# Variants of a nanobody against a Gemmatimonadaceae ubiquitin-like domain

The starting design was a nanobody (VHH) modelled against a ubiquitin-like domain-containing protein from Gemmatimonadaceae. Its CDR3 lay along an extended target loop, while CDR2 met a neighbouring helix. Structures and changes in binding were all computed, and none was measured.

Target sequence: MSGFPNTLRVRPGILSVTPNGAPAVWTLRVQAADAWDAVRVECTPDTTVRAMKQAAMADLLPDIEHHEQYLVKLRGAEIFNEALTLQQAGALNASTLFLTSRRRRPVR

Starting binder sequence: QLQLVESGGGLVQAGGSMRLSCAASGTSKVAYAGWHRQAPGKQRELVAKIILEDPSYDDSVKGRFTISRDNTKNTVYLQMNSLKVEDTAVYYCAAKAIGRNSEEYWGQGTQVTVSS

Computed backbone of the complex, before any changes:
């Protein structure tokens, strides 16, 4: 039996930040390599990137007090304005977002 | 587990202001809190929510209502300004604690009546 590709597991359950029965519910996958894990986050398109980041970090990275130490990537690009809604940032239902530890500058 | 107690409702003239409070008891950190309203004959609608420290609003109340929280009192507020007759409704607070598969808890509701 060959090994499977290296992928992060998804934690069981859903981290919800939206009221039950909201009309336009999205479920996003948020991955953090530093946690070796991902979590599903239930939200709406008008949820901000900042709120999603804070909720996901409380689950995946609970020991990190300063959330600015992490950036959010969508399709390989950082979302610089975390006050944007998920929809404004170009996310869609079932999108995967990545929480990545910030380095002060890229290593060259 | 959360218990939610709403207060602050009552009768107010159009153009007036009112502040609703939703006191949460328990030691759980609140991930989400929202204010919903239901007018007679209408479906319940979310008018404002706050996810951790980040507020958002339905278009019908944007610029008039402000949701905020005071973490030292574990309380969520809805400041309602420039009230209109169509804002008349029962207002409900709902909240979820931090955590996967957290349950949604509801207050009993408080009546807001805006008279012309």
């Amino acid at each position: 039996m060959s090994g499977f590709p290296n992928t992060l597991r998804v934690r069981p359950g859903i981290l919800s930040v939206t009221p039950n029965g909201a009309p336009a519910v999205w479920t996003l996958r948020v991955q953090a390599a530093d946690a070796w894990d991902a979590v599903r986050v239930e939200c709406t398109p008008d949820t901000t990137v900042r709120a999603m980041k804070q909720a996901a970090m409380a689950d995946l990275l609970p020991d990190i007090e300063h959330h600015e130490q992490y950036l959010v990537k969508l399709r390989g690009a950082e979302i610089f304005n975390e006050a944007l809604t998920l929809q404004q940032a170009g996310a869609l239902n079932a999108s995967t977002l990545f929480l990545t530890s910030r380095r002060r500058r890229p290593v060259r | 587990q959360l218990q939610l107690v709403e207060s602050g409702g009552g009768l107010v003239q159009a153009g007036g202001s009112m502040r609703l409070s939703c006191a949460a008891s328990g030691t759980s950190k609140v991930a989400y809190a929202g204010w919903h309203r239901q007018a007679p004959g209408k479906q319940r609608e979310l008018v404002a929510k706050i996810i951790l420290e980040d507020p958002s609003y339905d278009d019908s109340v944007k610029g008039r209502f402000t949701i905020s929280r005071d973490n030292t009192k574990n309380t969520v507020y809805l400041q309602m300004n420039s009230l209109k007759v169509e804002d008349t409704a029962v207002y409900y607070c709902a909240a979820k604690a931090i955590g996967r598969n957290s349950e949604e808890y509801w207050g009993q509701g408080t009546q807001v009546t805006v008279s012309s």

Numbering is sequential along each chain and follows no antibody scheme. In CDR3, Arg100 reached from the target loop to target Asp59, while Lys96, Asn101 and Glu104 hydrogen-bonded along that loop. In CDR2, Lys49 and Asp54 paired with target Asp46 and Arg50, respectively, and Ile51 lay against target Val17 and Ala51. Binder Tyr32 covered target Val17 and Pro19.

Each mutant was built on, and compared with, the best binder so far, called the reference.

## p.Glu104Gln

The change p.Glu104Gln made predicted binding essentially no different. Glutamine lost the contact with target Pro19 but kept the hydrogen bond to the backbone of target Asn20, suggesting that a negative charge was unnecessary here.

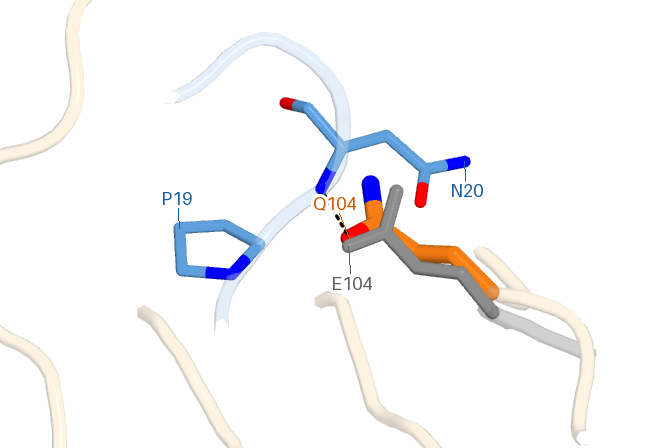
The p.Glu104Gln site beside target Pro19 and Asn20, with the old side chain gray, the new one orange and target residues blue. The close-ups each come from a single predicted structure, whose polar contacts are dashed; the discussion ignores those that don't recur across predictions.

## p.Asp54Leu/p.Arg100Ala

The main finding for p.Asp54Leu/p.Arg100Ala was that it greatly weakened the modelled interaction. Binder Asp54 and Arg100 had formed salt bridges with target Arg50 and Asp59, which nonpolar side chains cannot replace. The mutant could not be placed reliably on the target, so its contacts were unknown.

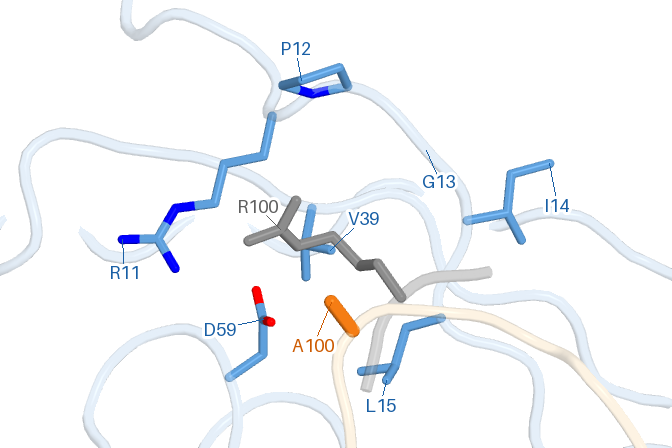
The p.Arg100Ala change, overlaid on the reference pose, near target Pro12, Leu15 and Asp59.

## p.Asp54Gly/p.Arg100Ser

When the binder was modified through p.Asp54Gly/p.Arg100Ser, its expected affinity fell sharply. No dependable binding geometry emerged. Glycine removed the carboxylate that had engaged target Thr48 and Arg50, and serine, although polar, was probably too short to reach arginine's partners.

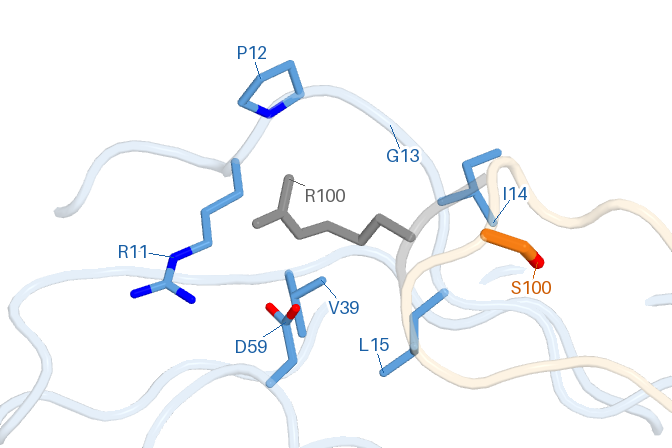
The p.Arg100Ser change, superimposed on the reference pose, with target Pro12, Val39 and Asp59.

## p.Ile51Leu/p.Asn101Trp

With p.Ile51Leu/p.Asn101Trp in place, the binder was predicted to underperform the reference. Leucine still touched target Val17 and Ala51. Tryptophan lay against target Pro12 and Gly13 but lacked asparagine's hydrogen bonds to target Ile14. The decline could not be assigned to either change alone.

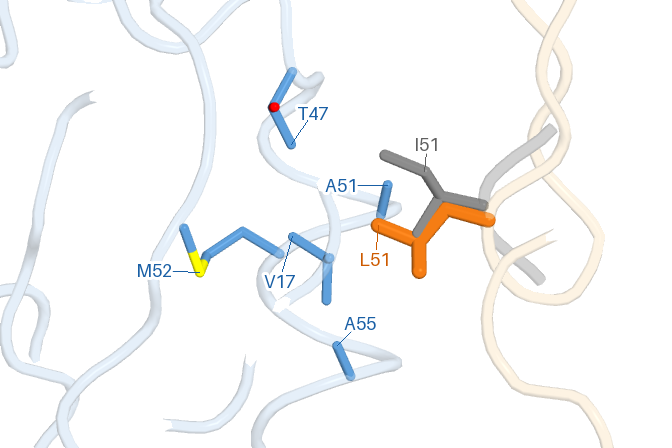
The p.Ile51Leu change among target Val17, Thr47, Ala51, Met52 and Ala55.

## p.Lys49Ser/p.Glu104Gln

The net result of p.Lys49Ser/p.Glu104Gln was largely unaffected computed binding. Serine gave up lysine's hydrogen bond to target Thr44 and salt bridge with target Asp46, while glutamine again held target Asn20. The lysine contacts therefore appeared dispensable, as surface ion pairs competing with water often are.

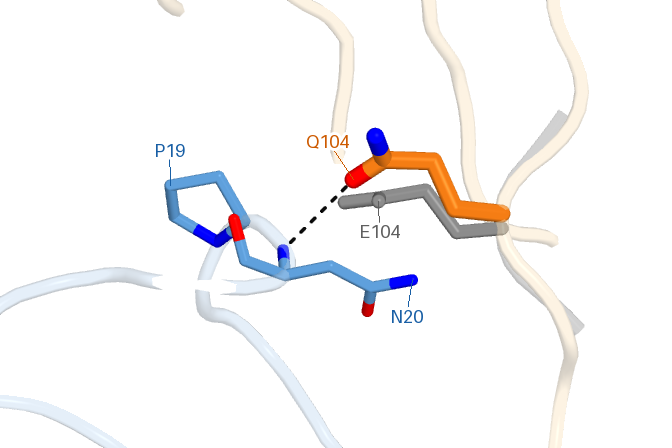
The p.Glu104Gln change next to target Pro19 and Asn20.

## p.Ile51Val/p.Asn101Phe

Here p.Ile51Val/p.Asn101Phe raised predicted binding, and the mutant became the reference. The smaller valine retained target Val17 and Ala51. Phenylalanine rested on target Pro12 and Gly13, giving up the hydrogen bonds to target Ile14.

Elsewhere, binder Arg100 gained a main-chain hydrogen bond with target Ile14, and binder Lys96 a salt bridge with target Glu42. Binder Asp54 and Glu104 lost contact with target Ala51 and Pro19, respectively. A small resettling of the interface may have supplied the benefit, but neither change was isolated.

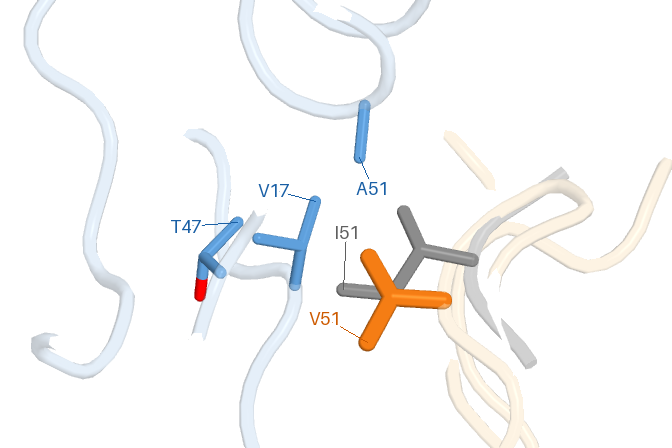
The p.Ile51Val change facing target Val17, Thr47 and Ala51.

## p.Lys49Val/p.Ser56Asn

The pair p.Lys49Val/p.Ser56Asn made modelled binding weaker. Valine lost the links to target Thr44 and Asp46, binder position 56 only grazed target Asp46 before and after, and binder Ile98 gained contact with target Ala58. Since serine at position 49 had shed the same links without evident cost, the contacts did not explain the decline.

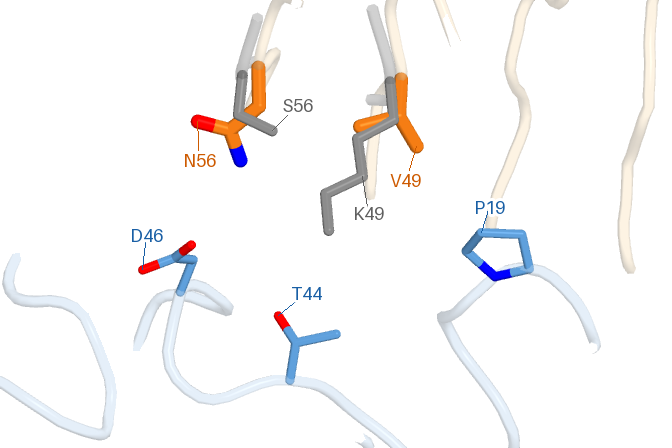
The p.Lys49Val/p.Ser56Asn changes near target Pro19, Thr44 and Asp46.

## p.Val51Asn/p.Lys96Gln

The key point about p.Val51Asn/p.Lys96Gln was that it severely weakened the predicted interaction. The mutant's placement was uncertain. Binder Lys96 had bonded to target Ser16, Thr18, Asn20 and Glu42, a network that shorter, neutral glutamine would probably struggle to maintain. Asparagine also put a polar group where valine had met nonpolar target Val17 and Ala51, so either change could have been responsible.

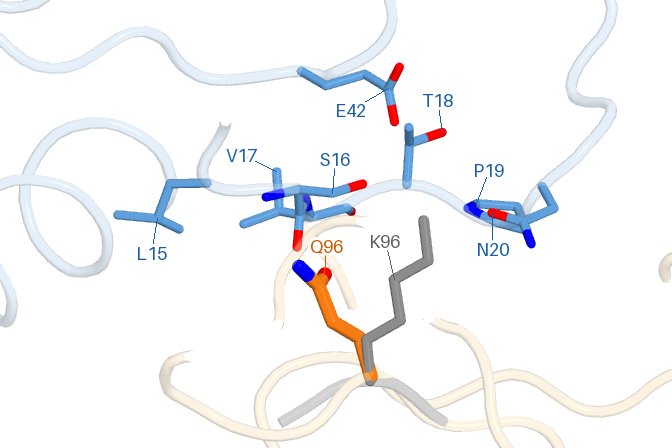
The p.Lys96Gln change, overlaid on the reference pose, with target Ser16, Thr18, Asn20 and Glu42.

## p.Gly99Lys

The binder was modified through p.Gly99Lys, and its computed affinity rose, making this mutant the reference. Like glycine, lysine only brushed target Ile14 and Leu15, so direct contacts did not account for the gain. Replacing flexible glycine may instead have steadied CDR3.

Binder Ile98 now met target Ala58, and the main-chain bond to target Ile14 passed from binder Arg100 to Phe101. Binder Lys49 released target Thr44 and Asp46.

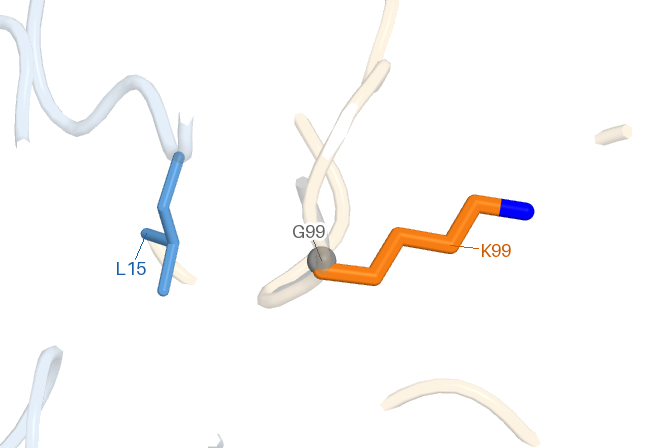
The p.Gly99Lys change beside target Leu15.

## p.Phe101Trp

With p.Phe101Trp in place, the binder roughly matched the reference in predicted binding. Both rings lay against target Pro12 and Gly13, and the main-chain bond to target Ile14 persisted. The larger ring apparently had room but found no additional partner.

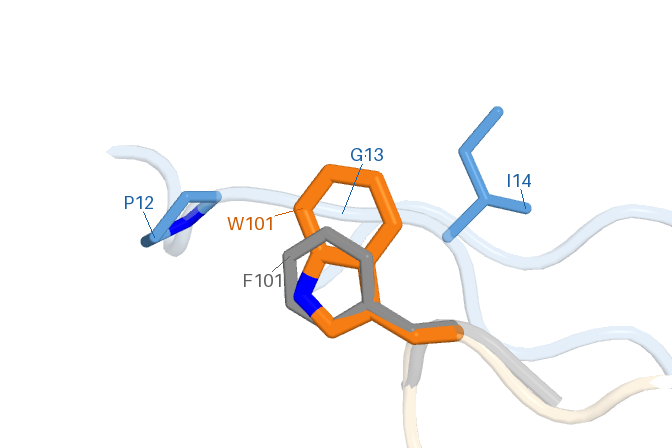
The p.Phe101Trp change alongside target Pro12, Gly13 and Ile14.

## p.Tyr32Trp/p.Phe101Tyr

The overall effect of p.Tyr32Trp/p.Phe101Tyr was poorer modelled binding. Tryptophan covered target Val17, Thr18 and Pro19, as binder Tyr32 had. Binder Tyr101 kept phenylalanine's contacts and added a hydrogen bond to the backbone of target Gly13. The contacts left the loss unexplained, and showed that an extra hydrogen bond need not bring a net gain.

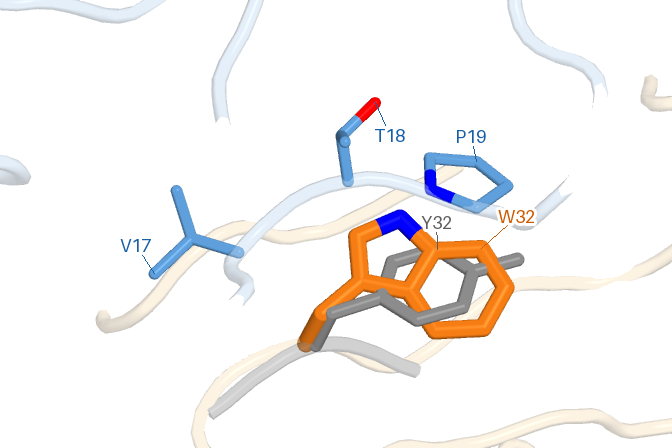
The p.Tyr32Trp change over target Val17, Thr18 and Pro19.

## p.Arg100Leu

Here p.Arg100Leu lowered predicted binding substantially, leaving no trustworthy model of the complex. Arginine had stretched across target Gly13, Ile14, Leu15 and Val39, hydrogen-bonded to the backbone of target Pro12 and paired with target Asp59. This isolated change suggested that hydrophobic bulk could not replace arginine's reach and charged tip, even with the like-charged target Arg11 nearby.

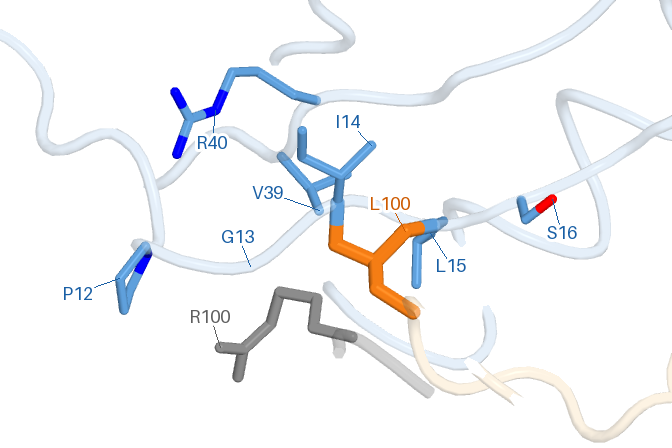
The p.Arg100Leu change among target Pro12, Ile14, Leu15 and Val39.

## p.Glu104Ser

The change p.Glu104Ser made computed binding far weaker. Serine still touched target Asn20 but no longer bonded to its backbone, and binder Lys96 lost its links to target Asn20 and Glu42. Contacts gained by binder Leu46, Lys49 and Val51 did not compensate. Given the earlier tolerance of glutamine, the position seemed to need a long hydrogen-bonding side chain, which may also have helped to orient Lys96.

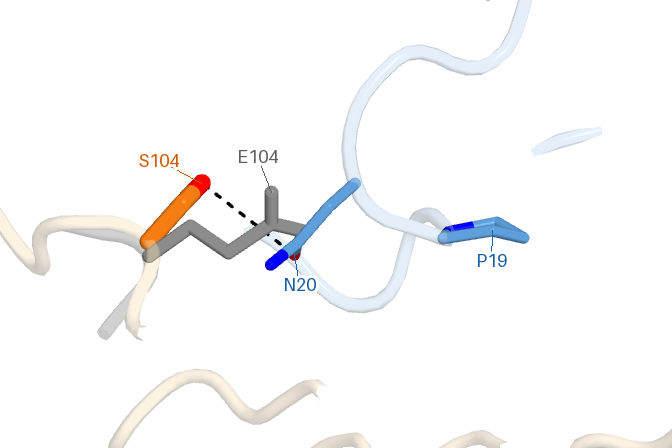
The p.Glu104Ser change beside target Pro19 and Asn20.

## p.Ile98Asn/p.Arg100Glu

The central result for p.Ile98Asn/p.Arg100Glu was a greatly weakened predicted interaction. The binder's position could not be established. Glutamate reversed the charge that had complemented target Asp59, plausibly causing repulsion, while polar asparagine replaced a hydrophobic partner of target Ala58.

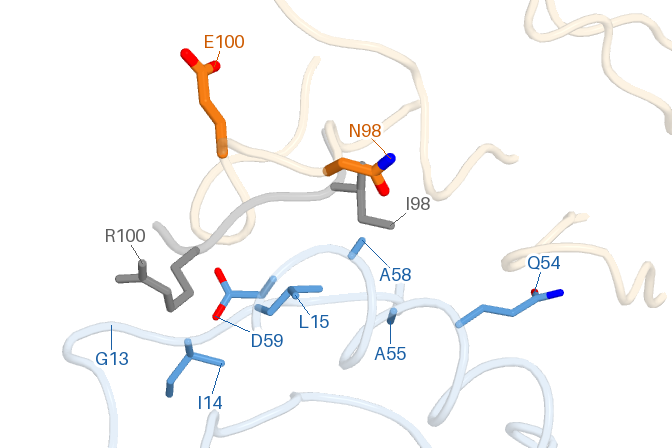
The p.Ile98Asn/p.Arg100Glu changes, superimposed on the reference pose, near target Leu15, Ala58 and Asp59.

## p.Lys99Tyr

After modification through p.Lys99Tyr, the binder's expected affinity held about steady. Tyrosine likewise only skimmed target Ile14 and Leu15, and the main-chain bond to target Ile14 returned from binder Phe101 to Arg100. The similar performance of such different side chains suggested that replacing glycine had mattered more than adding charge.

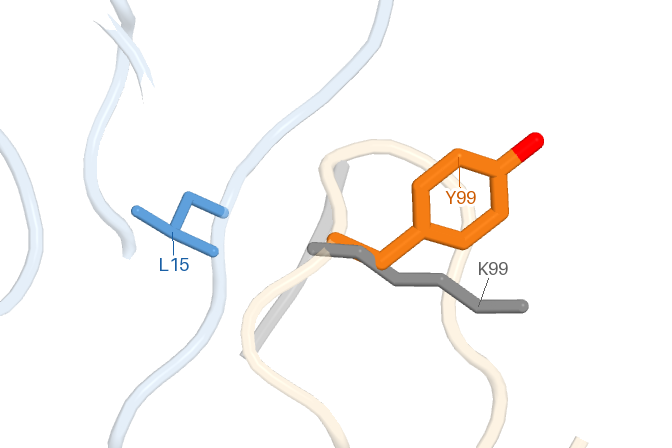
The p.Lys99Tyr change next to target Leu15.

## p.Asp54Ser/p.Arg100Leu

Carrying p.Asp54Ser/p.Arg100Leu, the binder fell far short of the reference in predicted binding. Its orientation was unresolved, and neither new side chain could preserve the salt bridges to target Arg50 and Asp59. Because p.Arg100Leu alone had been very damaging, the mutant revealed little about binder Asp54.

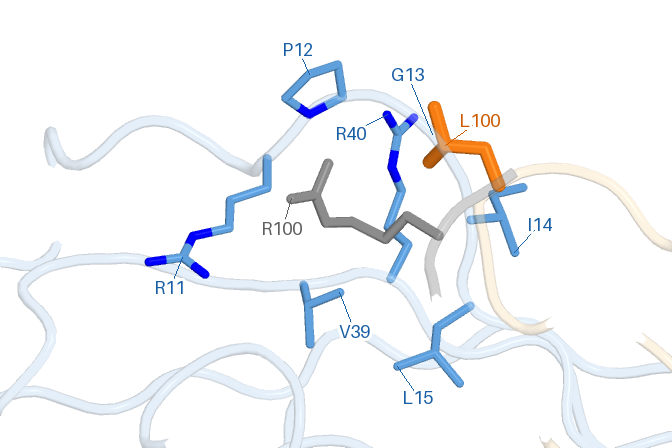
The p.Arg100Leu change, overlaid on the reference pose, with target Arg11, Leu15, Val39 and Arg40.

## p.Val51Phe/p.Lys96Asn

The outcome of p.Val51Phe/p.Lys96Asn was much poorer computed binding, with no reliable arrangement of the complex. Asparagine lacked the length and charge with which lysine had joined the target loop to target Glu42. Phenylalanine may also have crowded target Val17, and the two effects could not be separated.

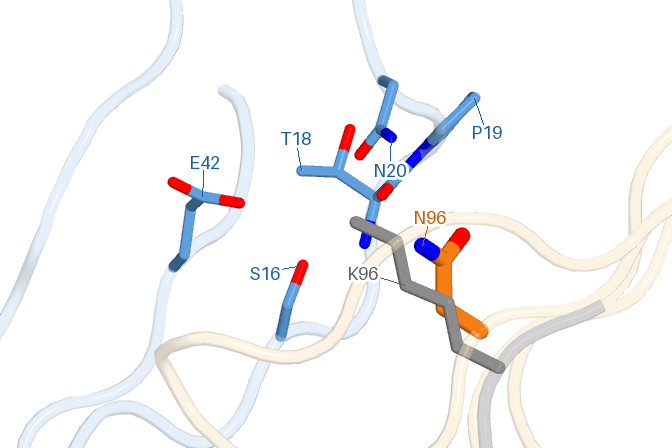
The p.Lys96Asn change, placed on the reference pose, near target Ser16, Thr18, Asn20 and Glu42.

## p.Leu52Asp

Here p.Leu52Asp kept predicted binding about level. Aspartate stayed against target Ala51 and exchanged contact with target Gln54 for a salt bridge with target Arg50, while binder Ile98 left target Ala58. The new ion pair may simply have offset the lost packing.

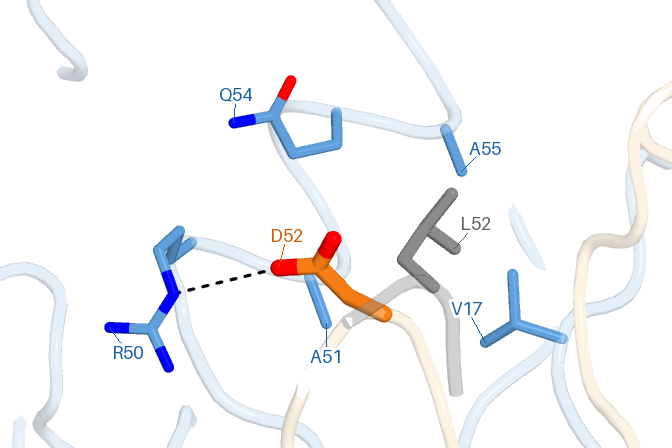
The p.Leu52Asp change facing target Arg50, Ala51 and Gln54.

## p.Ile98Leu/p.Phe101Asn

The pair p.Ile98Leu/p.Phe101Asn made modelled binding stronger and was carried forward. Leucine reached target Ala55 as well as Ala58, perhaps because its more distant branch point suited this flat helical patch. Asparagine, the starting residue, gave up target Pro12 but added a side-chain hydrogen bond to the backbone of target Ile14. Either change, or both, could have produced the gain.

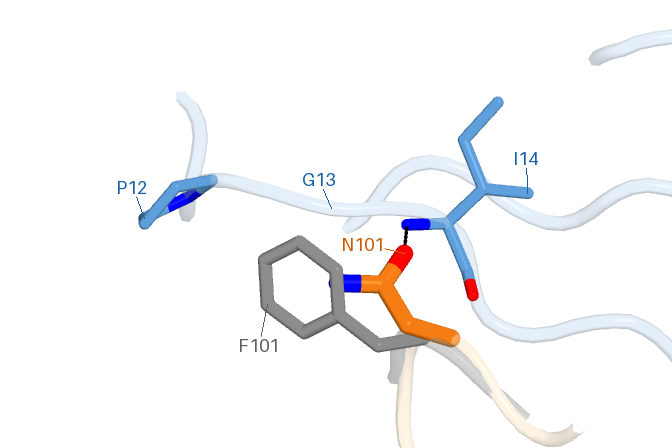
The p.Phe101Asn change alongside target Pro12, Gly13 and Ile14.

## The final design: p.Ile51Val/p.Ile98Leu/p.Gly99Lys

The best design overall differed from the start by p.Ile51Val/p.Ile98Leu/p.Gly99Lys. It was predicted to bind far better than the starting design, and its interface was modelled with confidence.

Final binder sequence: QLQLVESGGGLVQAGGSMRLSCAASGTSKVAYAGWHRQAPGKQRELVAKIVLEDPSYDDSVKGRFTISRDNTKNTVYLQMNSLKVEDTAVYYCAAKALKRNSEEYWGQGTQVTVSS

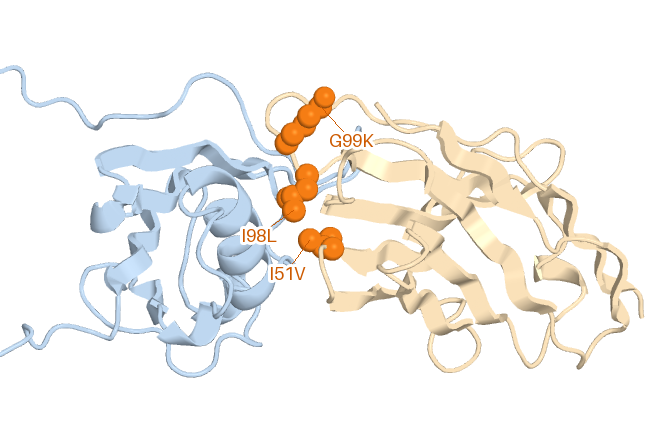
The final complex, with the target pale blue, the binder pale orange and the p.Ile51Val/p.Ile98Leu/p.Gly99Lys side chains as orange spheres.

## What the predictions favored

The predictions favored an interface anchored by long polar side chains in CDR3: arginine at binder position 100, spanning the target loop and target Asp59, and glutamate or glutamine at 104, reaching the backbone of target Asn20. Binder Lys96 and Asp54 complemented target Glu42 and Arg50, although neither was changed alone.

Around these anchors, the best design used aliphatic side chains against small nonpolar target residues, with valine at binder position 51 and leucine at 98, and kept tyrosine at 32. Lysine or tyrosine was preferable to glycine at 99. Binder position 101 accommodated asparagine, phenylalanine or tryptophan, 52 accepted leucine or aspartate, and the salt bridge from 49 appeared optional.

The predictions argued most clearly against replacing binder Arg100 or shortening Glu104 to serine. They also disfavored a neutral amide at binder position 96 combined with a polar or bulky residue at 51.